Substitutions in a minibinder against a cupin domain

The target was a cupin domain-containing protein from Rhodobacter capsulatus.

Target sequence: MHGFVGPIERLTKDNDAFRSPLFGTAQMDLTLFSLRRKDSLGAGERSACDQFLRIVTGKGRMTIGATTFRVGARDAILIPAGMGFTLHNIGRKRLRVYAVQAHGAAAPAAEAGGRAAAARASTERARQDMISEGGPADLSTP

Starting binder sequence: SEDRREIIRLVRRAMSDFNVESGHGYLDEAIEIAKRMGDEELVKAIEEAKRNLTDDPKGYRKFRKAARKIIEELRA

Folding the sequences together gives this model.
Amino acid sequence: MHGFVGPIERLTKDNDAFRSPLFGTAQMDLTLFSLRRKDSLGAGERSACDQFLRIVTGKGRMTIGATTFRVGARDAILIPAGMGFTLHNIGRKRLRVYAVQAHGAAAPAAEAGGRAAAARASTERARQDMISEGGPADLSTP
Amino acid sequence: SEDRREIIRLVRRAMSDFNVESGHGYLDEAIEIAKRMGDEELVKAIEEAKRNLTDDPKGYRKFRKAARKIIEELRA
């Protein structure tokens, strides 16, 4: 069983996919995003999970609940469960972000089981697509 | 209607969740509601949006377009 260690800033800067799952566990997903000009992420709907984003390059407008922030390189963003967000790319270049979604333990067992399975499936796809050089053993081992 | 508002919530949740498989789950719930409404065109629209919700950037852009259209039509 292995965790993930990697050059997250470089991986984020090199990512051209809008959404690229990089690594996940039963309780957390690490995902890369690359938003083109006029692209957005989120839709304002409350999430059941805490969400963290780190801006690596670009300029964005982040709305969390009723509050709007300008965000740029090196900013960290934490969105508590129960709050919605929308992130818009307001720059001319790609807005490149890495993000973590935390899955709470309070979810009903059926939802928690489904999310855990989804996290493991995403991890296996991301490892096959993104990390061939630094990726050790498969995390899906019981 | 309450069904329409719930479909909107589920579609928006799929747009916000970082995990594609979680997003598919929300869209499956929306499809079940649309079926109970008897709205076959809405069922088809959500199913098409779900097929585009992938890790592929072209797919995701198509998903966002389809999702916005669904929400706009349900709000009207």

Every structure and outcome described here came from a model's prediction, not from an experiment.

Round 1 made the substitution F18D. The binder's Phe18, in the loop after helix 1, lay against the target's Phe33, Gln51, Leu53, Phe85, Ala99, Val100 and Gln101, and its backbone hydrogen-bonded to Gln101. By prediction, F18D left the binder holding the target far less tightly. The variant could not be placed reliably, most likely because aspartate brought a charge into a largely nonpolar pocket on the target's strands. The starting design was retained.

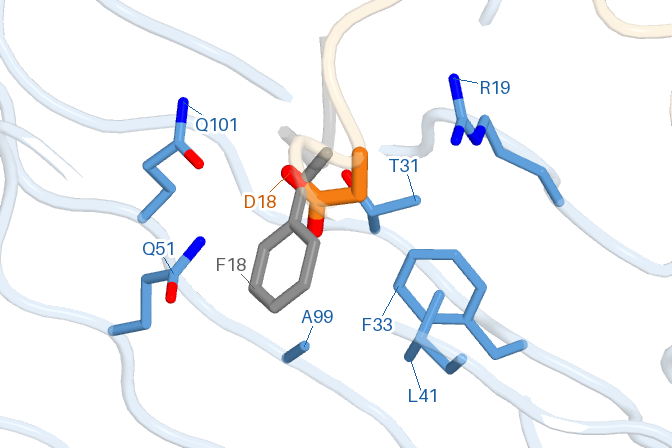
F18D laid onto the earlier design's pose, with the old side chain in gray, the new one in orange, and target residues including Phe33, Gln51 and Gln101 in blue. Only one of the repeated predictions is pictured each time, with dashes for its possible hydrogen bonds; the text goes by what most predictions agree on, which may be fewer bonds.

Round 2 tried R13Y in helix 1, where Arg13 formed a salt bridge with the target's Glu45. Once R13Y was made, the modelled interaction was strengthened. Tyr13 rested against the target's loop residues Ser47 and Ala48, the binder shifted, and its Ser16 gained a hydrogen bond to the backbone of target Arg46. A closer fit along this loop apparently outweighed the lost charge pair. R13Y was carried forward.

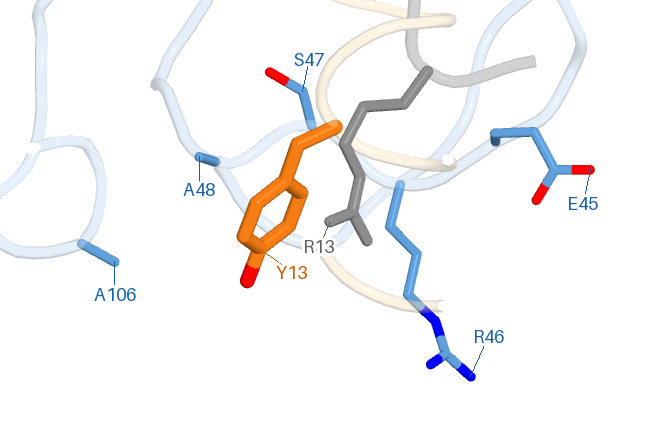
R13Y beside target residues Glu45, Arg46, Ser47 and Ala48.

Round 3 made R61K in helix 4, where Arg61 only grazed the target's Asp39. As for this substitution, the binder was predicted to bind about as well as the best design so far. Lys61 had no lasting contact, although the binder's Arg68 gained a salt bridge with target Glu45. Exchanging positive residues at a marginal contact presumably mattered little, and Arg61 stayed.

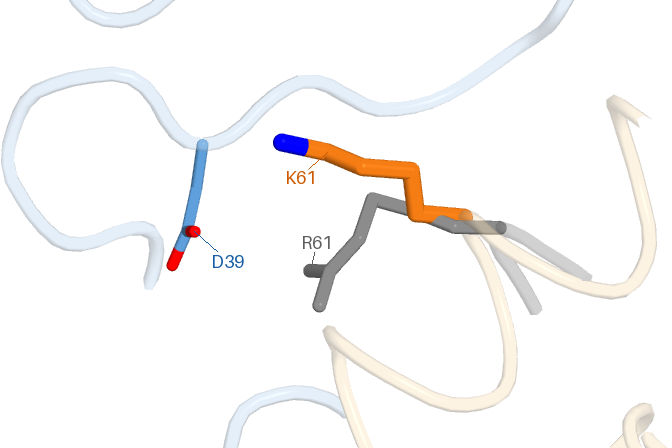
R61K with the target's Asp39.

Round 4 tried D55G in the loop before helix 4, where Asp55 leaned on the target's Arg19 and formed a salt bridge with it. D55G probably left binding just as tight, according to the model. The pose moved, Gly55 merely brushed the target's Phe18 and Arg19, and the binder's Asp17 no longer sat near the like-charged target Asp29. That relief may have offset the lost salt bridge. Asp55 was kept.

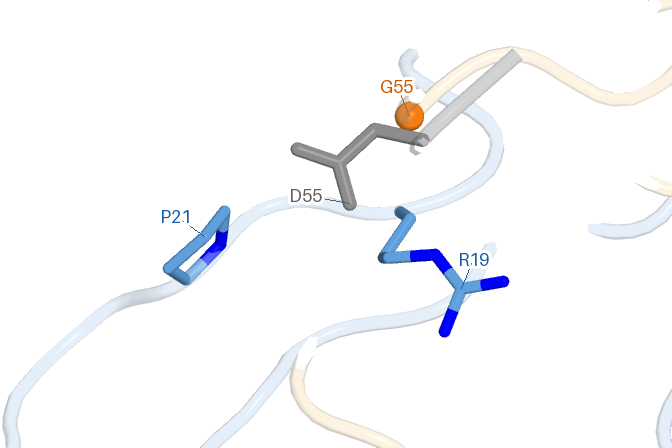
D55G near target residues Arg19 and Pro21.

Round 5 made F18L, replacing the binder's ring in the pocket around target Phe33 and Phe85. With this substitution made, the predicted interaction was about as strong as in the best design so far. In a shifted pose, Leu18 kept the backbone hydrogen bonds to target Arg19 and Gln101, lost contact with Leu53, Ala99 and Val100, and reached Leu41. The binder's Asp17 again moved clear of target Asp29. Leucine seemed an adequate nonpolar filling, but it was not adopted.

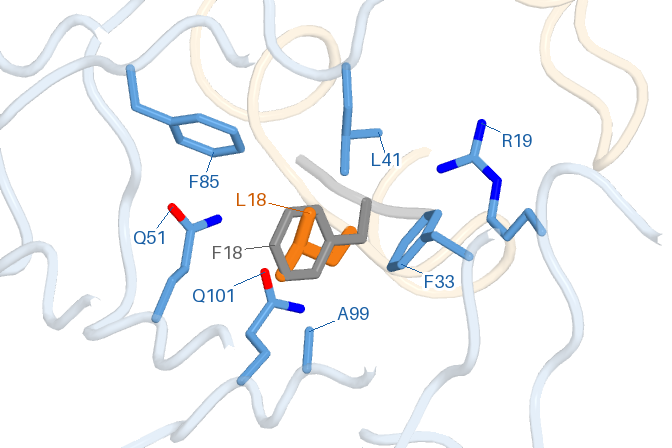
F18L among target residues Phe33, Leu41, Gln51 and Phe85.

Round 6 tried F18Y, adding a hydroxyl to the binder's ring that touched target Leu53, Phe85 and Ala99. As for F18Y, the binder ended up with far worse predicted binding. No dependable pose emerged, suggesting that the pocket lacked either room or a hydrogen-bond partner for the hydroxyl. Phenylalanine stayed.

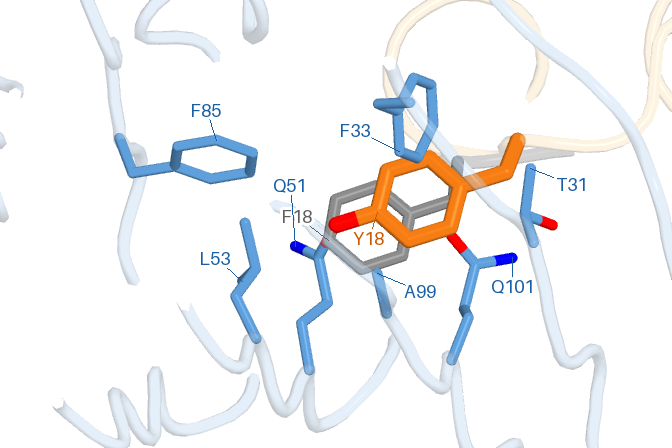
F18Y with target residues Phe33, Leu53, Phe85 and Ala99.

Round 7 made N19Y at the next binder loop position, where Asn19 lightly touched the target's Asp29 and Gln101. N19Y was expected to leave the binder attached less tightly. Tyr19 met target Pro21, Arg115 and Ala118 and hydrogen-bonded to the backbones of Arg115 and Ala119. The pose changed, and the binder's Arg68 gained a hydrogen bond to the backbone of target Ala43. These added contacts did not explain the decline, and the substitution was dropped.

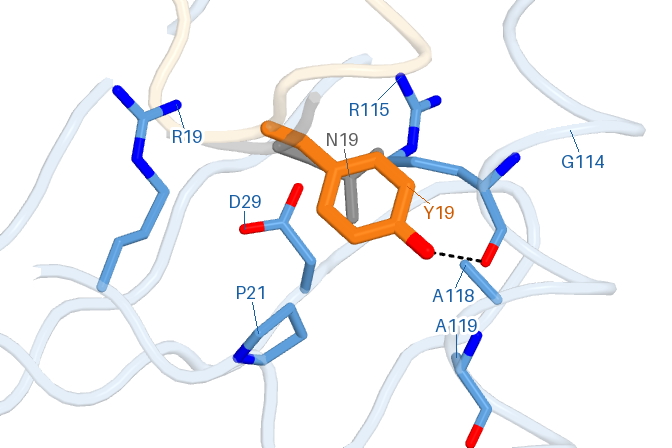
N19Y with target residues Pro21, Arg115, Ala118 and Ala119.

Round 8 tried D55Y, replacing the binder's aspartate that paired with target Arg19. Once D55Y was made, the computed interaction was undermined. Tyr55 lay against target Arg19 and Pro21 without a salt bridge, while the binder's Phe18 lost contact with target Val100 and its Val20 with target Arg19. Since glycine had been tolerated here, the ring's bulk was a likelier cause than the missing charge alone. Asp55 remained.

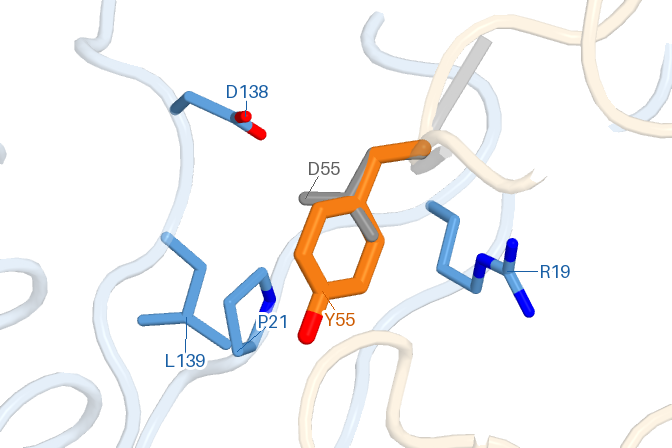
D55Y beside target residues Arg19 and Pro21.

Round 9 made F18H at the binder position enclosed by target Phe33, Leu53 and Phe85. As for histidine, the binder ended up binding far worse in the model, with no trustworthy placement. Histidine's ring, though aromatic, was probably too polar for a site that had accepted leucine. It was set aside.

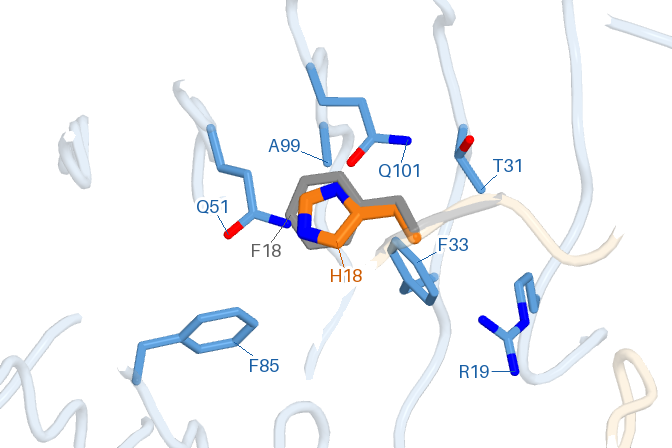
F18H laid onto the earlier design's pose, with target residues Phe33, Gln51 and Phe85.

Round 10 tried F18W, enlarging the binder's ring that contacted target Ala99, Val100 and their pocket neighbors. The prediction was that F18W left the binder holding on far less tightly. No clear binding mode was found. Tryptophan offered plenty of nonpolar surface, so its size or shape was the likely obstacle. The best design so far was unchanged.

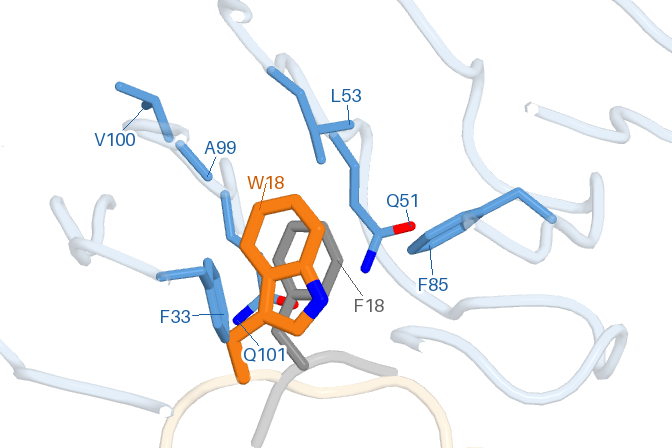
F18W among target residues Phe33, Leu53, Ala99 and Val100.

Round 11 repeated F18D, now alongside Tyr13, with the binder's Phe18 still seated against target Phe33 and Phe85. Once aspartate was in place, the predicted interaction was severely undermined. The pose was again uncertain, plausibly because of the cost of stripping water from a carboxylate, and the variant was discarded.

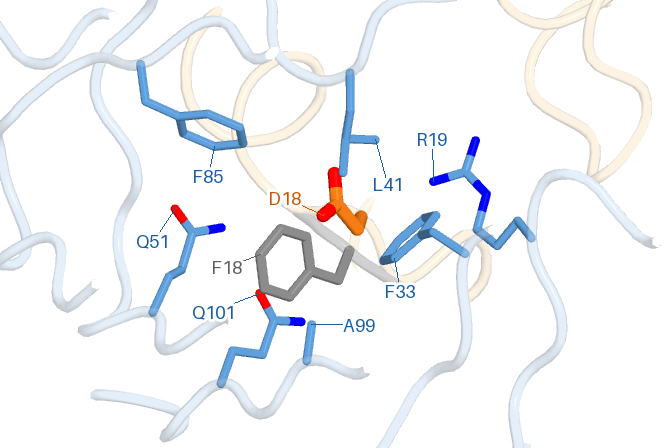
F18D laid onto the earlier design's pose, with target residues Phe33, Leu41 and Phe85.

Round 12 made P57A in helix 4, where Pro57 rested on the target's own Phe18, a loop residue. As for P57A, the binder ended up with better predicted binding. Ala57 kept that contact, the pose adjusted, and the binder's Asp55 gained a backbone-to-backbone hydrogen bond with target Arg19. Removing proline's constraint may have let the preceding loop settle against the target's strand. P57A joined R13Y in the best design so far.

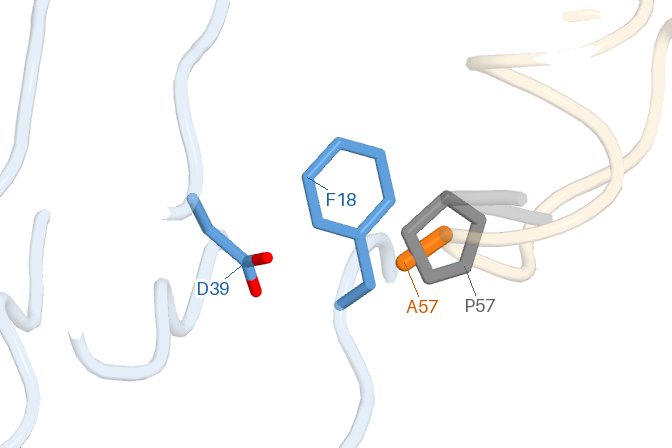
P57A with target residues Phe18 and Asp39.

Round 13 returned to R61K, with the binder's Arg61 still only skimming target Asp39. In the model, R61K probably left the binder bound just as tightly. This time Lys61 formed a salt bridge with Asp39. As the pose shifted, binder Tyr13 reached target Arg46, binder Ser16 hydrogen-bonded to the backbone of target Ser47, and binder Asp17 drew away from target Asp29. The contacts did not reveal why no gain followed. Arg61 was retained.

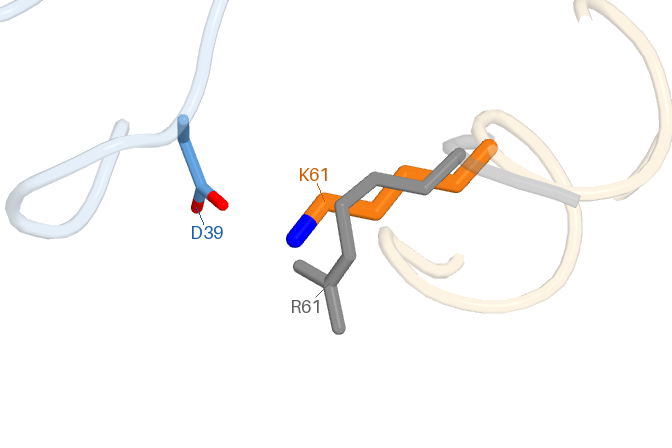
R61K beside the target's Asp39.

Round 14 tried F18K, replacing the binder's ring that sat against target Gln51, Leu53 and Ala99. Once F18K was made, the modelled interaction was greatly weakened, and no reliable pose remained. Lysine's hydrocarbon stem presumably could not make up for bringing a charged tip into the pocket. The substitution was not kept.

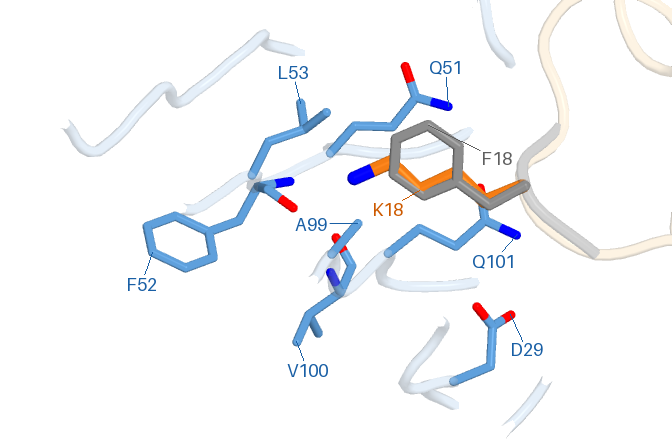
F18K laid onto the earlier design's pose, with target residues Gln51, Leu53 and Ala99.

Round 15 made F18R, removing the same binder ring from between target Phe33, Phe85 and Gln101. As for arginine, the binder was computed to bind far worse. Its position on the target was unresolved, and both length and charge probably counted against the new side chain. Phenylalanine was retained.

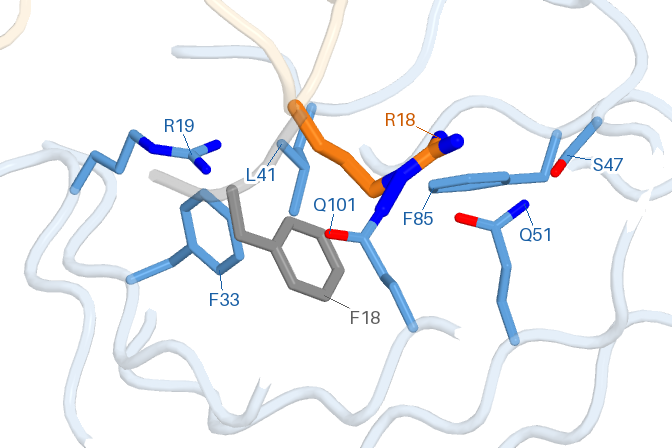
F18R with target residues Phe33, Gln51, Phe85 and Gln101.

Round 16 applied F18D to the binder carrying Tyr13 and Ala57, whose Phe18 held the same pocket contacts. F18D was predicted to leave binding far looser, again without a settled pose. The gains elsewhere apparently could not replace a nonpolar anchor, and the best design so far stood.

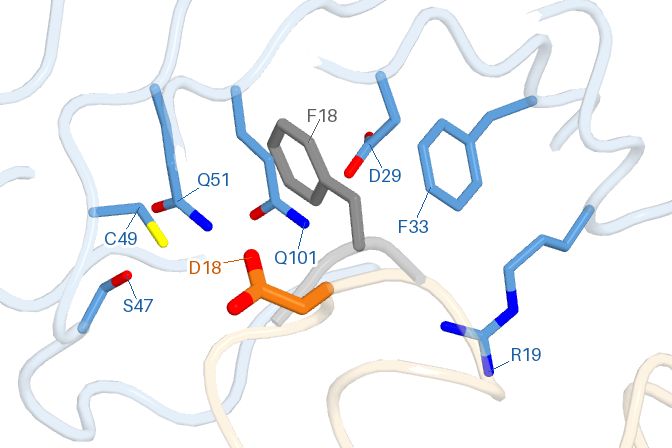
F18D laid onto the earlier design's pose, with target residues Arg19, Phe33 and Gln51.

Round 17 tried Y13M in helix 1, where Tyr13 lay along the target's Ser47 and Ala48. Once Y13M was made, the predicted interaction was roughly preserved. The binder shifted, and Met13 made only glancing contact with Ala48. This suggested that the earlier benefit at this position owed something to removing arginine and did not require a ring. Tyr13 stayed.

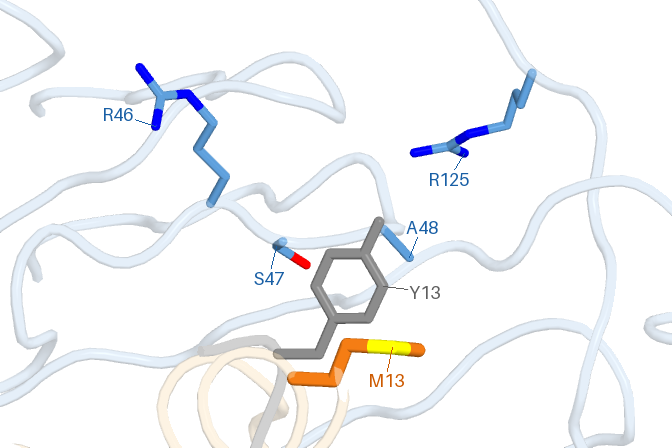
Y13M beside target residues Arg46, Ser47 and Ala48.

Round 18 made E29D in helix 2, where the binder's Glu29 had no persistent contact with the target. As for E29D, the binder was expected to bind about as well as before. The aspartate also found no steady partner, so shortening the side chain probably changed little at the interface. Glu29 was kept.

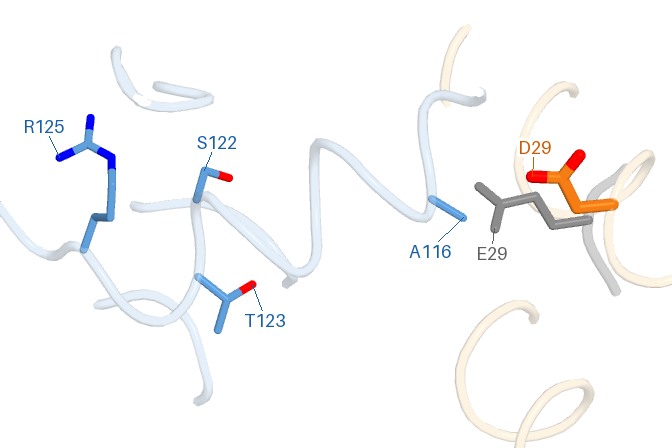
E29D with target residues Ala116, Ser122, Thr123 and Arg125.

Round 19 tried R64L in helix 4. Arg64 hydrogen-bonded to the target's Ser40 and the backbone of Gly42, and also touched Ala43. By prediction, R64L left the binder holding the target more tightly. Leu64 retained only the Ala43 contact. A compact nonpolar side chain may have suited that spot better than a flexible, charged one whose hydrogen bonds competed with water. R64L was carried forward.

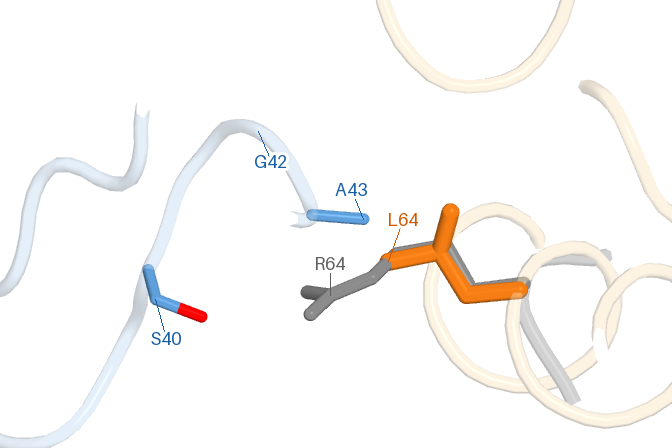
R64L with target residues Ser40, Gly42 and Ala43.

The best design overall combined R13Y, P57A and R64L. It was predicted to bind far better than the start, with a confidently modelled interface.

Final binder sequence: SEDRREIIRLVRYAMSDFNVESGHGYLDEAIEIAKRMGDEELVKAIEEAKRNLTDDAKGYRKFLKAARKIIEELRA

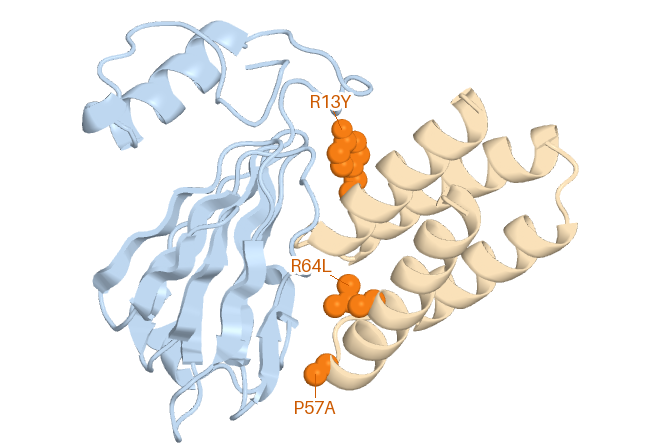
The whole final complex, with the target in pale blue, the binder in pale orange, and the side chains changed by R13Y, P57A and R64L as orange spheres.

Above all, the predictions favored a moderately sized nonpolar anchor at binder position 18, phenylalanine or leucine, in the target's pocket around Phe33 and Phe85, with backbone hydrogen bonds to Arg19 and Gln101. Around it they preferred tyrosine or methionine at position 13 near target Ala48, alanine over proline at 57 against target Phe18, and leucine over arginine at 64 against target Ala43. Position 55, beside target Arg19, accepted aspartate or glycine, and conservative changes at binder positions 29 and 61 made little difference.

The predictions argued strongly against charged, polar or larger side chains at binder position 18, and also against tyrosine at 19 or 55. They favored a well-filled pocket with uncharged side chains at 13 and 64, while extra hydrogen bonds and salt bridges alone were no guarantee of better modelled binding.